Interviewer: The target is a macro domain-containing protein: MMSNEATEIFVFGSNLAGIHGAGAARFAVQQHGAIYGQGIGFQGRSYGIPTKDHKLETLPLSEIERHVEDFLEFARDHDELTFYVTPIGCGLAGYRRPQIRPMFEDMPANCRFAETWEDEE

The starting nanobody is: ELQLVESGGGLVQAGGSLTVSCAASGFTIGSTHAGWSRQAPGKERELVAAIVDDGKTYYADTVKGRFTISRDNAKNTLYLQMNSLKPEDTAMYYCAAMGDGGGSYNDDYLTYWGQGTQVTVSG

Predicted starting complex, target first:
Amino acid sequence: MMSNEATEIFVFGSNLAGIHGAGAARFAVQQHGAIYGQGIGFQGRSYGIPTKDHKLETLPLSEIERHVEDFLEFARDHDELTFYVTPIGCGLAGYRRPQIRPMFEDMPANCRFAETWEDEE
Amino acid sequence: ELQLVESGGGLVQAGGSLTVSCAASGFTIGSTHAGWSRQAPGKERELVAAIVDDGKTYYADTVKGRFTISRDNAKNTLYLQMNSLKPEDTAMYYCAAMGDGGGSYNDDYLTYWGQGTQVTVSG
Repeated sequence: MMSNEATEIFVFGSNLAGIHGAGAARFAVQQHGAIYGQGIGFQGRSYGIPTKDHKLETLPLSEIERHVEDFLEFARDHDELTFYVTPIGCGLAGYRRPQIRPMFEDMPANCRFAETWEDEE
Repeated sequence: ELQLVESGGGLVQAGGSLTVSCAASGFTIGSTHAGWSRQAPGKERELVAAIVDDGKTYYADTVKGRFTISRDNAKNTLYLQMNSLKPEDTAMYYCAAMGDGGGSYNDDYLTYWGQGTQVTVSG
């Protein structure tokens, strides 16, 4: 018997340095076991998709897309997990939802979008 | 104007100690996530230590037990005490602060960097 927390993975926008000091990354450390200092990938009950570099400057869309592709491959390989995908790279990070959301169009069935994907820009 | 100004870098022998400081102006450092990163020639900038707004601290594995981060909210200043220094600690040390940008969205935060202070460990 597994708890919902054991199967739900919080997917958040990170920076390559793993400086999880604000926003969803701070929440991920506080609530989902994200590992401070780890910028990419599965960590505790969370997954970091980098949207900012080691200097916390926003990555180009093409680089974010590469990290999203790595996430989607991970999600396909772990169908025992459910992934809660937040609107990474949006807001003060500099991109808008229509620029980011298409990157996830092929996401597997074990991924679901957070409600905040539908907020006005 | 928002600024972070590092000071206290210099040349020190291996095994020695050094304290670097970061004075913040234009905002309150204690209401932010603040920290130190370093960059050696030819390497990416890497996290060294951080102190979040609730006071919890984080350290890179390579510095645990040797470095201590602290802040003095009355002086609006962040510190990094570095003991048992090694040549591998040679780098430009940068202060950074992160605060909420006022939004509730995933990446909504403000980041400020200082100009850096050089620490060189000989021997």

Designer: All structures and binding outcomes here are computed predictions, not measurements.

Interviewer: Numbering each chain sequentially, the first step is D53K+D54T+Y58L+T111E. Binder D53 forms a salt bridge with target R26, Y58 and T111 rest against target Y36 and L56, and D54 has no steady partner.

Designer: It ranks far lower than the start, with no reliable pose. Lysine facing target R26 may be repelled, though no change is isolated.

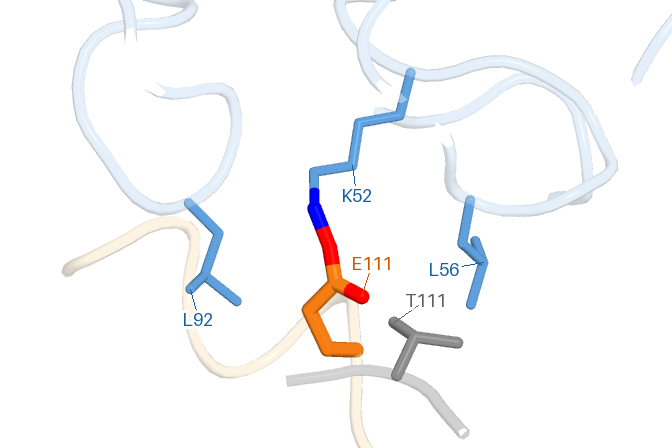
T111E near target K52, L56 and L92, with the old side chain gray, the new one orange and target residues blue. Only one of the repeated predictions is pictured each time, with dashes for its possible hydrogen bonds; a bond that most other predictions lack is treated as absent in the text.

Interviewer: What about Y109G? This CDR3 tyrosine lies against target A22 and K52.

Designer: It underperforms the start in silico. Glycine only grazes those residues, so lost packing probably explains the drop.

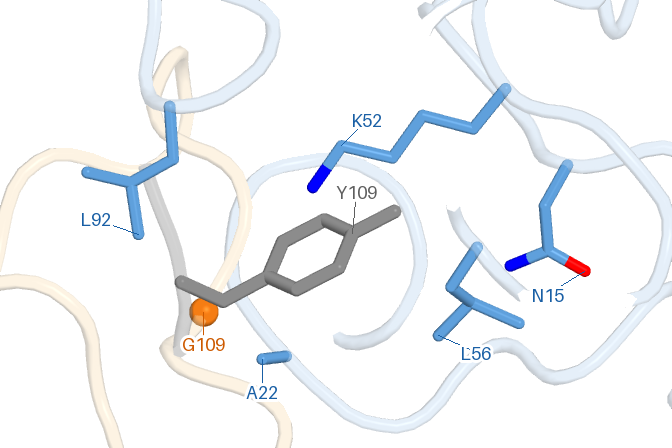
Y109G near target A22, K52 and L56.

Interviewer: And Y58F, where CDR2 meets target Y36?

Designer: It ranks about level, and the start remains the running best. Phenylalanine touches target Y36 and G37, suggesting the hydroxyl is dispensable.

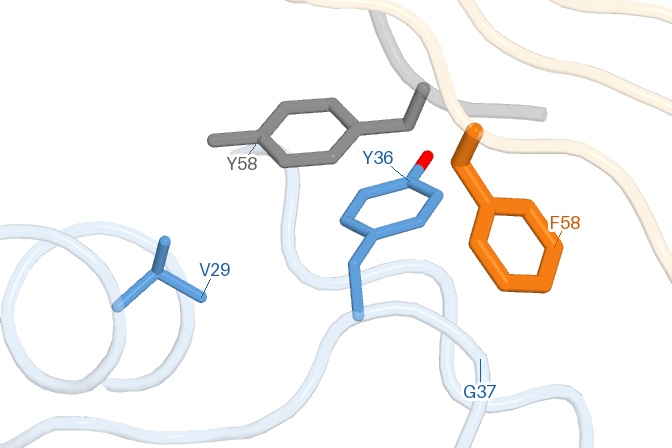
Y58F beside target V29, Y36 and G37.

Interviewer: Next is H33F+A50S+D54G+Y58P. In CDR1, H33 touches target G21 and hydrogen-bonds to target Y36, which binder A50 and Y58 also contact. D54 has no regular contact.

Designer: This ranks far lower and cannot be placed confidently. Disturbing so much around target Y36 is a plausible cause.

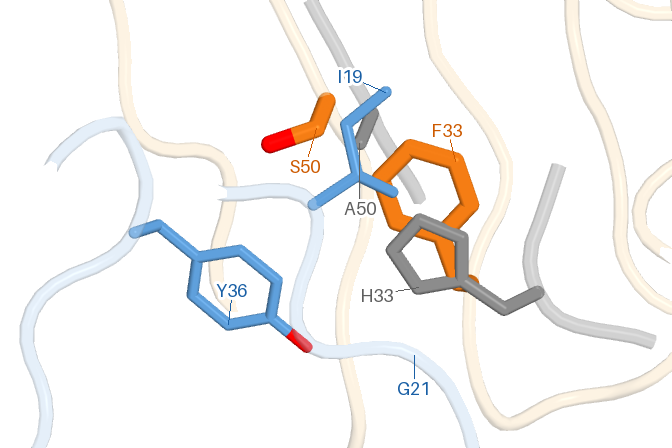
H33F+A50S near target I19, G21 and Y36.

Interviewer: How does D108R fare? This CDR3 aspartate sits against target G91 and L92, hydrogen-bonding to the latter's backbone.

Designer: It greatly underperforms the start in silico, without a dependable pose. Backbone amides in a glycine-rich loop often welcome a carboxylate, so long, positive arginine probably fits badly.

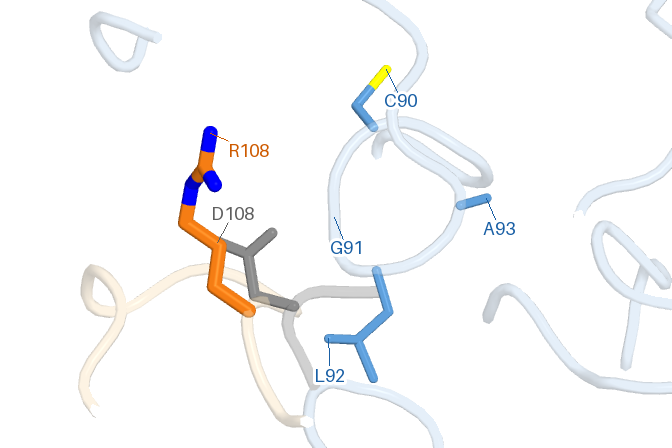
D108R beside target G91, L92 and A93.

Interviewer: And M98L? The CDR3 methionine contacts target I19, G21 and L56.

Designer: It ranks higher and becomes the running best. Leucine keeps target G21 and L56 and trades I19 for A22. Its branched, less flexible side chain may fit this nonpolar patch better.

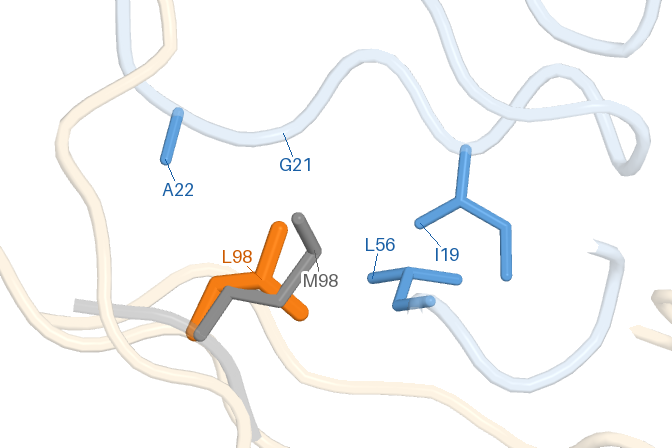
M98L among target I19, G21, A22 and L56.

Interviewer: Then comes D53N+S104G+N106D+Y109M. D53 pairs with target R26, N106 hydrogen-bonds to target A24 and T86, and Y109 meets target A22 and K52. S104 has no steady contact.

Designer: The combination ranks far below the running best. No trustworthy pose emerges, though losing both a salt bridge and an aromatic ring could be responsible.

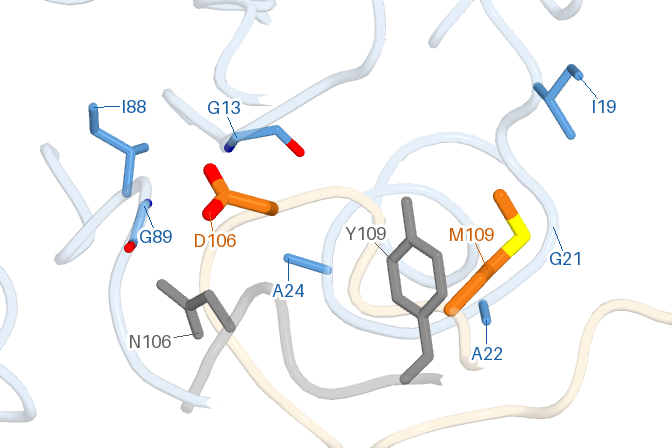
N106D+Y109M laid onto the earlier pose, near target A22, A24 and G89.

Interviewer: What of N106D alone, replacing that partner of target A24 and T86?

Designer: It ranks lower. The pose shifts: aspartate keeps the backbone bond to target A24 and bonds to target T51, G89 and G91. Meanwhile, binder D107 loses target T51, and L98 loses target G21 and A22. The neighboring aspartates may compete for one site.

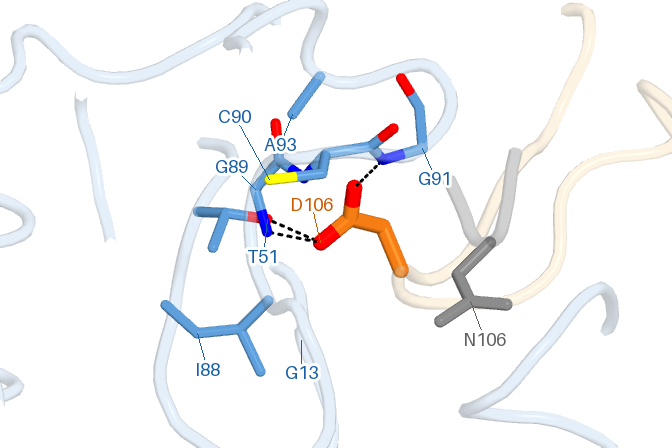
N106D near target T51, G89 and G91, with the old binder laid onto the new pose.

Interviewer: How about N106Y+D107L+Y109T+T111S? N106 meets target A24 and T86, D107 bonds to target T51, K52 and G89, and Y109 and T111 cover target A22, K52 and L56.

Designer: In silico it underperforms by a wide margin, with no settled pose. Leucine cannot reproduce D107's side-chain hydrogen bonds, one possible cause among several.

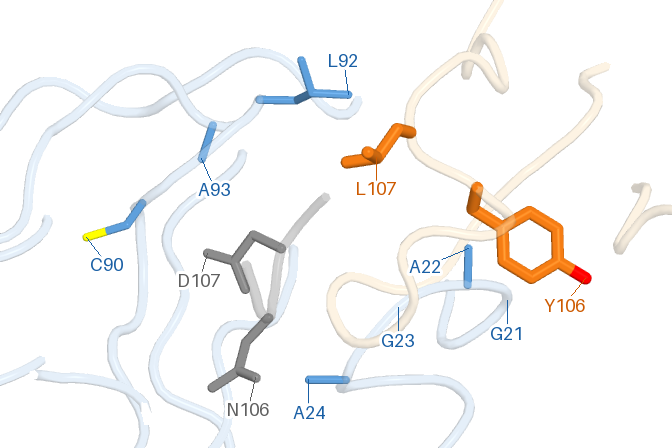
D107L+N106Y laid onto the earlier pose, near target A24, L92 and A93.

Interviewer: And D100S, at a CDR3 position with no consistent target contact?

Designer: It ranks higher and is carried forward with M98L. Serine has no steady partner either, and binder D107 stops touching target A93, so the contacts don't explain the gain.

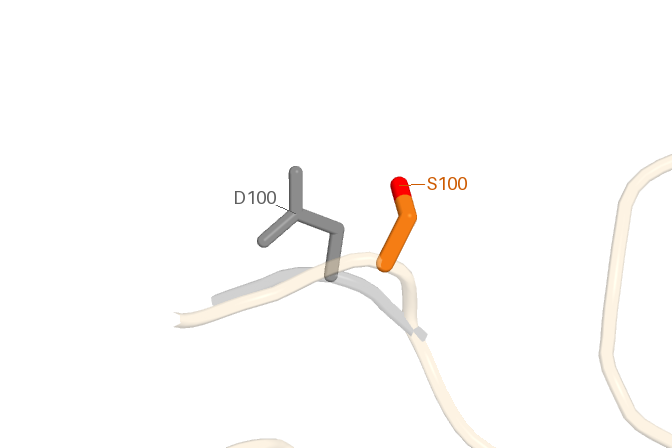
D100S, with no target residue close enough to draw.

Interviewer: Next is H33L+Y58W+G101S+G102W. H33 and Y58 engage target Y36, while both glycines skim target G23.

Designer: It ranks far lower, and its placement is uncertain. Leucine cannot supply histidine's hydrogen bond, and the tryptophans may crowd the interface.

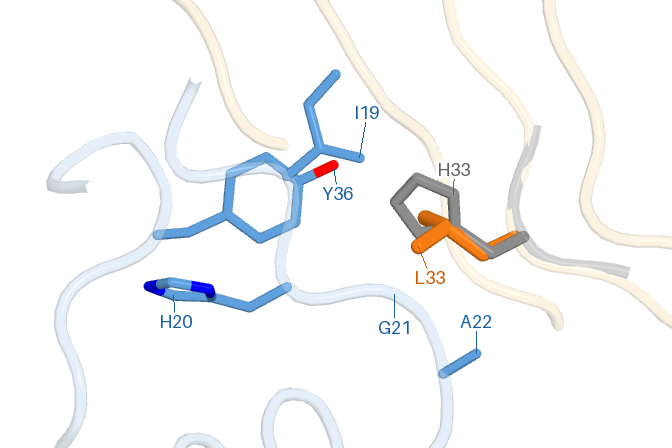
H33L laid onto the earlier pose, near target G21 and Y36.

Interviewer: What about V52Y+G99Y+S104Y+N106D? V52 has no steady contact, G99 brushes target A22, S104 touches target F27, and N106 shares a backbone hydrogen bond with target A24.

Designer: It outperforms the running best in silico, and all four changes are kept. Y52 bonds to the backbone of target H20 and lies against target G21, R26 and Y36. Y104 takes over the backbone bond to target A24, D106 makes only glancing contact, and Y99 has no steady partner. Y52 may help by filling unused space, but its contribution isn't isolated. The effect of N106D may depend on its neighbors.

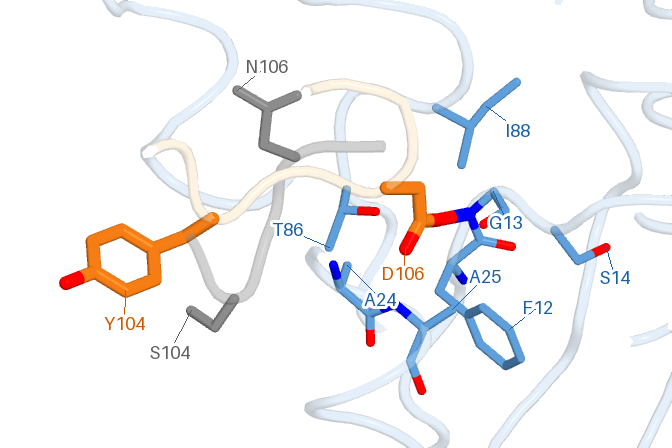
N106D+S104Y near target G13, A24 and T86.

Interviewer: And Y109F, at the ring touching target A22 and K52?

Designer: That ranks far lower. Phenylalanine leaves target K52 and settles against target I19, G21, A22 and L56, while other CDR3 contacts rearrange. The hydroxyl may keep the ring in position. Glycine cost less in an earlier design, so a misplaced ring could be worse than none.

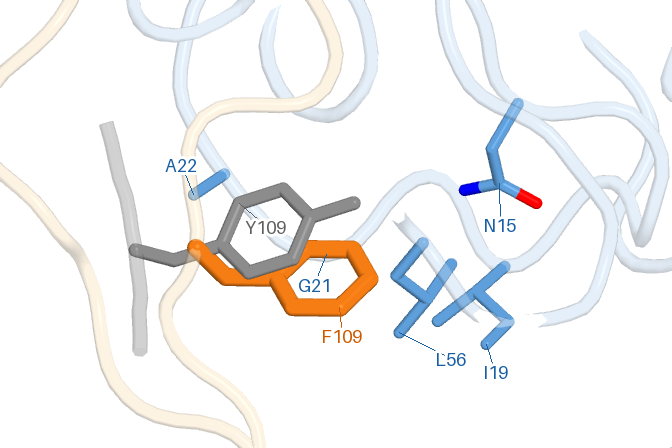
Y109F near target I19, A22 and L56, with the old binder laid onto the new pose.

Interviewer: Then Y104H+D108V+Y109W+T111A? Y104 and D108 bond to the target backbone at A24 and L92, while Y109 and T111 meet target A22, K52 and L56.

Designer: It underperforms heavily in silico and yields no convincing pose. Losing the D108 carboxylate is one suspect, consistent with D108R, and enlarging Y109 is another.

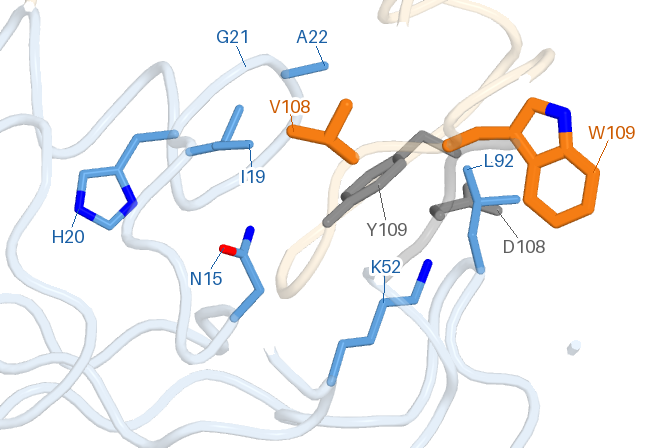
Y109W+D108V near target A22, K52 and L92.

Interviewer: How does H33T+A34M+Y99P+S100P do? Of these, only H33 steadily contacts the target, at G21 and Y36.

Designer: It ranks far lower. Threonine bonds to the backbone of target G21 but loses target Y36. Binder Y52 also loses its bond to target H20, and D107 its salt bridge to target K52. The missing histidine could matter, as could prolines constraining CDR3.

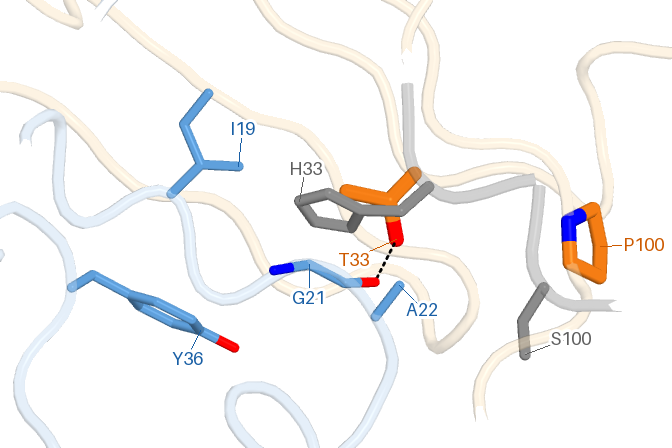
H33T+S100P near target G21, A22 and Y36.

Interviewer: And T32Y+H33T+Y58F+T111V? T32 has no regular partner, H33 and Y58 contact target Y36, and T111 touches target L56.

Designer: This falls far lower in the ranking. F58 and V111 retain those partners, but T33 and framework L47 lose target Y36. Since Y58F alone was about neutral earlier, H33T is a likelier contributor, though unproven.

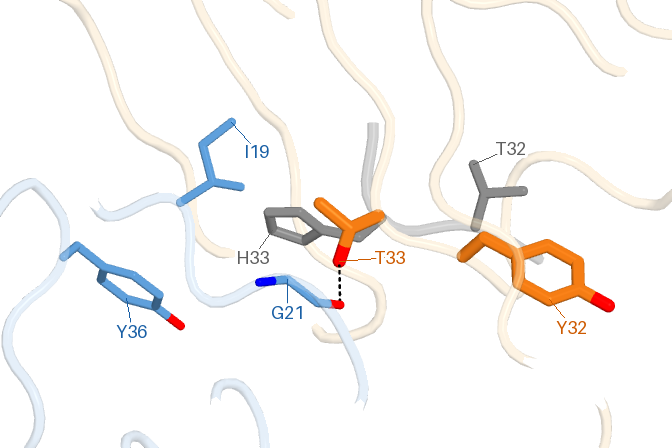
H33T+T32Y near target I19, G21 and Y36.

Interviewer: What about T111R, replacing the threonine against target L56?

Designer: It underperforms in silico. Arginine still touches target L56 and adds a bond to its backbone, while the bond to target A24 passes from binder Y104 to G103. That rearrangement, or positive charge near target K52 and K55, may outweigh the added bond.

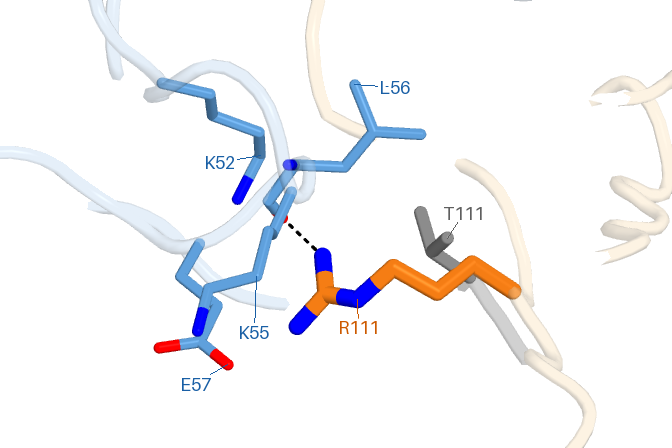
T111R near target K52, K55, L56 and E57.

Interviewer: And H33T+D53S+L98D+T111I? H33 engages target G21 and Y36, D53 pairs with target R26, and L98 and T111 both touch target L56.

Designer: It ranks far lower, with no credible pose. Putting aspartate on a nonpolar patch is probably costly, as is losing the histidine and the salt bridge.

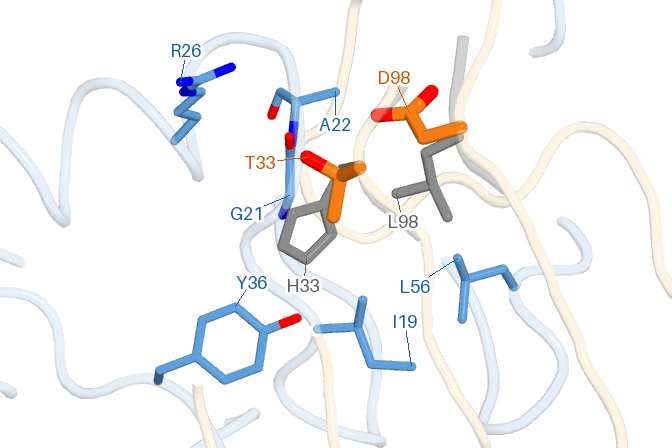
H33T+L98D laid onto the earlier pose, near target G21, Y36 and L56.

Interviewer: Which design ranks highest overall?

Designer: The one carrying V52Y+M98L+G99Y+D100S+S104Y+N106D, which ranks far higher than the start and has a confidently predicted interface. Its sequence is: ELQLVESGGGLVQAGGSLTVSCAASGFTIGSTHAGWSRQAPGKERELVAAIYDDGKTYYADTVKGRFTISRDNAKNTLYLQMNSLKPEDTAMYYCAALYSGGGYYDDDYLTYWGQGTQVTVSG

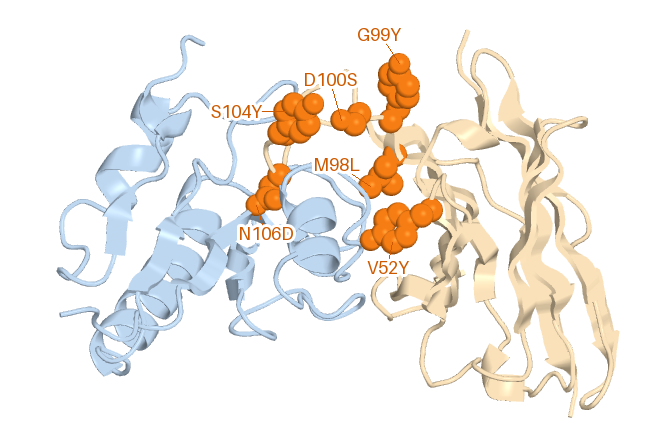
The whole final complex, with the target pale blue, the binder pale orange and side chains differing from the start as orange spheres.

Interviewer: What does this target want from a binder?

Designer: The predictions favor surrounding target Y36 with binder H33, Y52 and an aromatic ring at 58, either tyrosine or phenylalanine, while D53 pairs with target R26. Support for H33, Y52 and D53 comes from contacts and combined changes only.

In CDR3, they favor leucine at 98 against target G21, A22 and L56, and tyrosine at 109 against target A22 and K52. Aspartates at 107 and 108 suit the target's G89–L92 backbone, with D107 also reaching target T51 and K52, though only 108 is varied alone. Threonine at 111 rests on target L56, and the binder backbone at 104 bonds to target A24. Serine is preferred over aspartate at 100 for reasons that remain unclear.

The predictions disfavor arginine at 108 or 111, glycine or phenylalanine at 109, N106D on its own, and combinations that strip contacts from target Y36.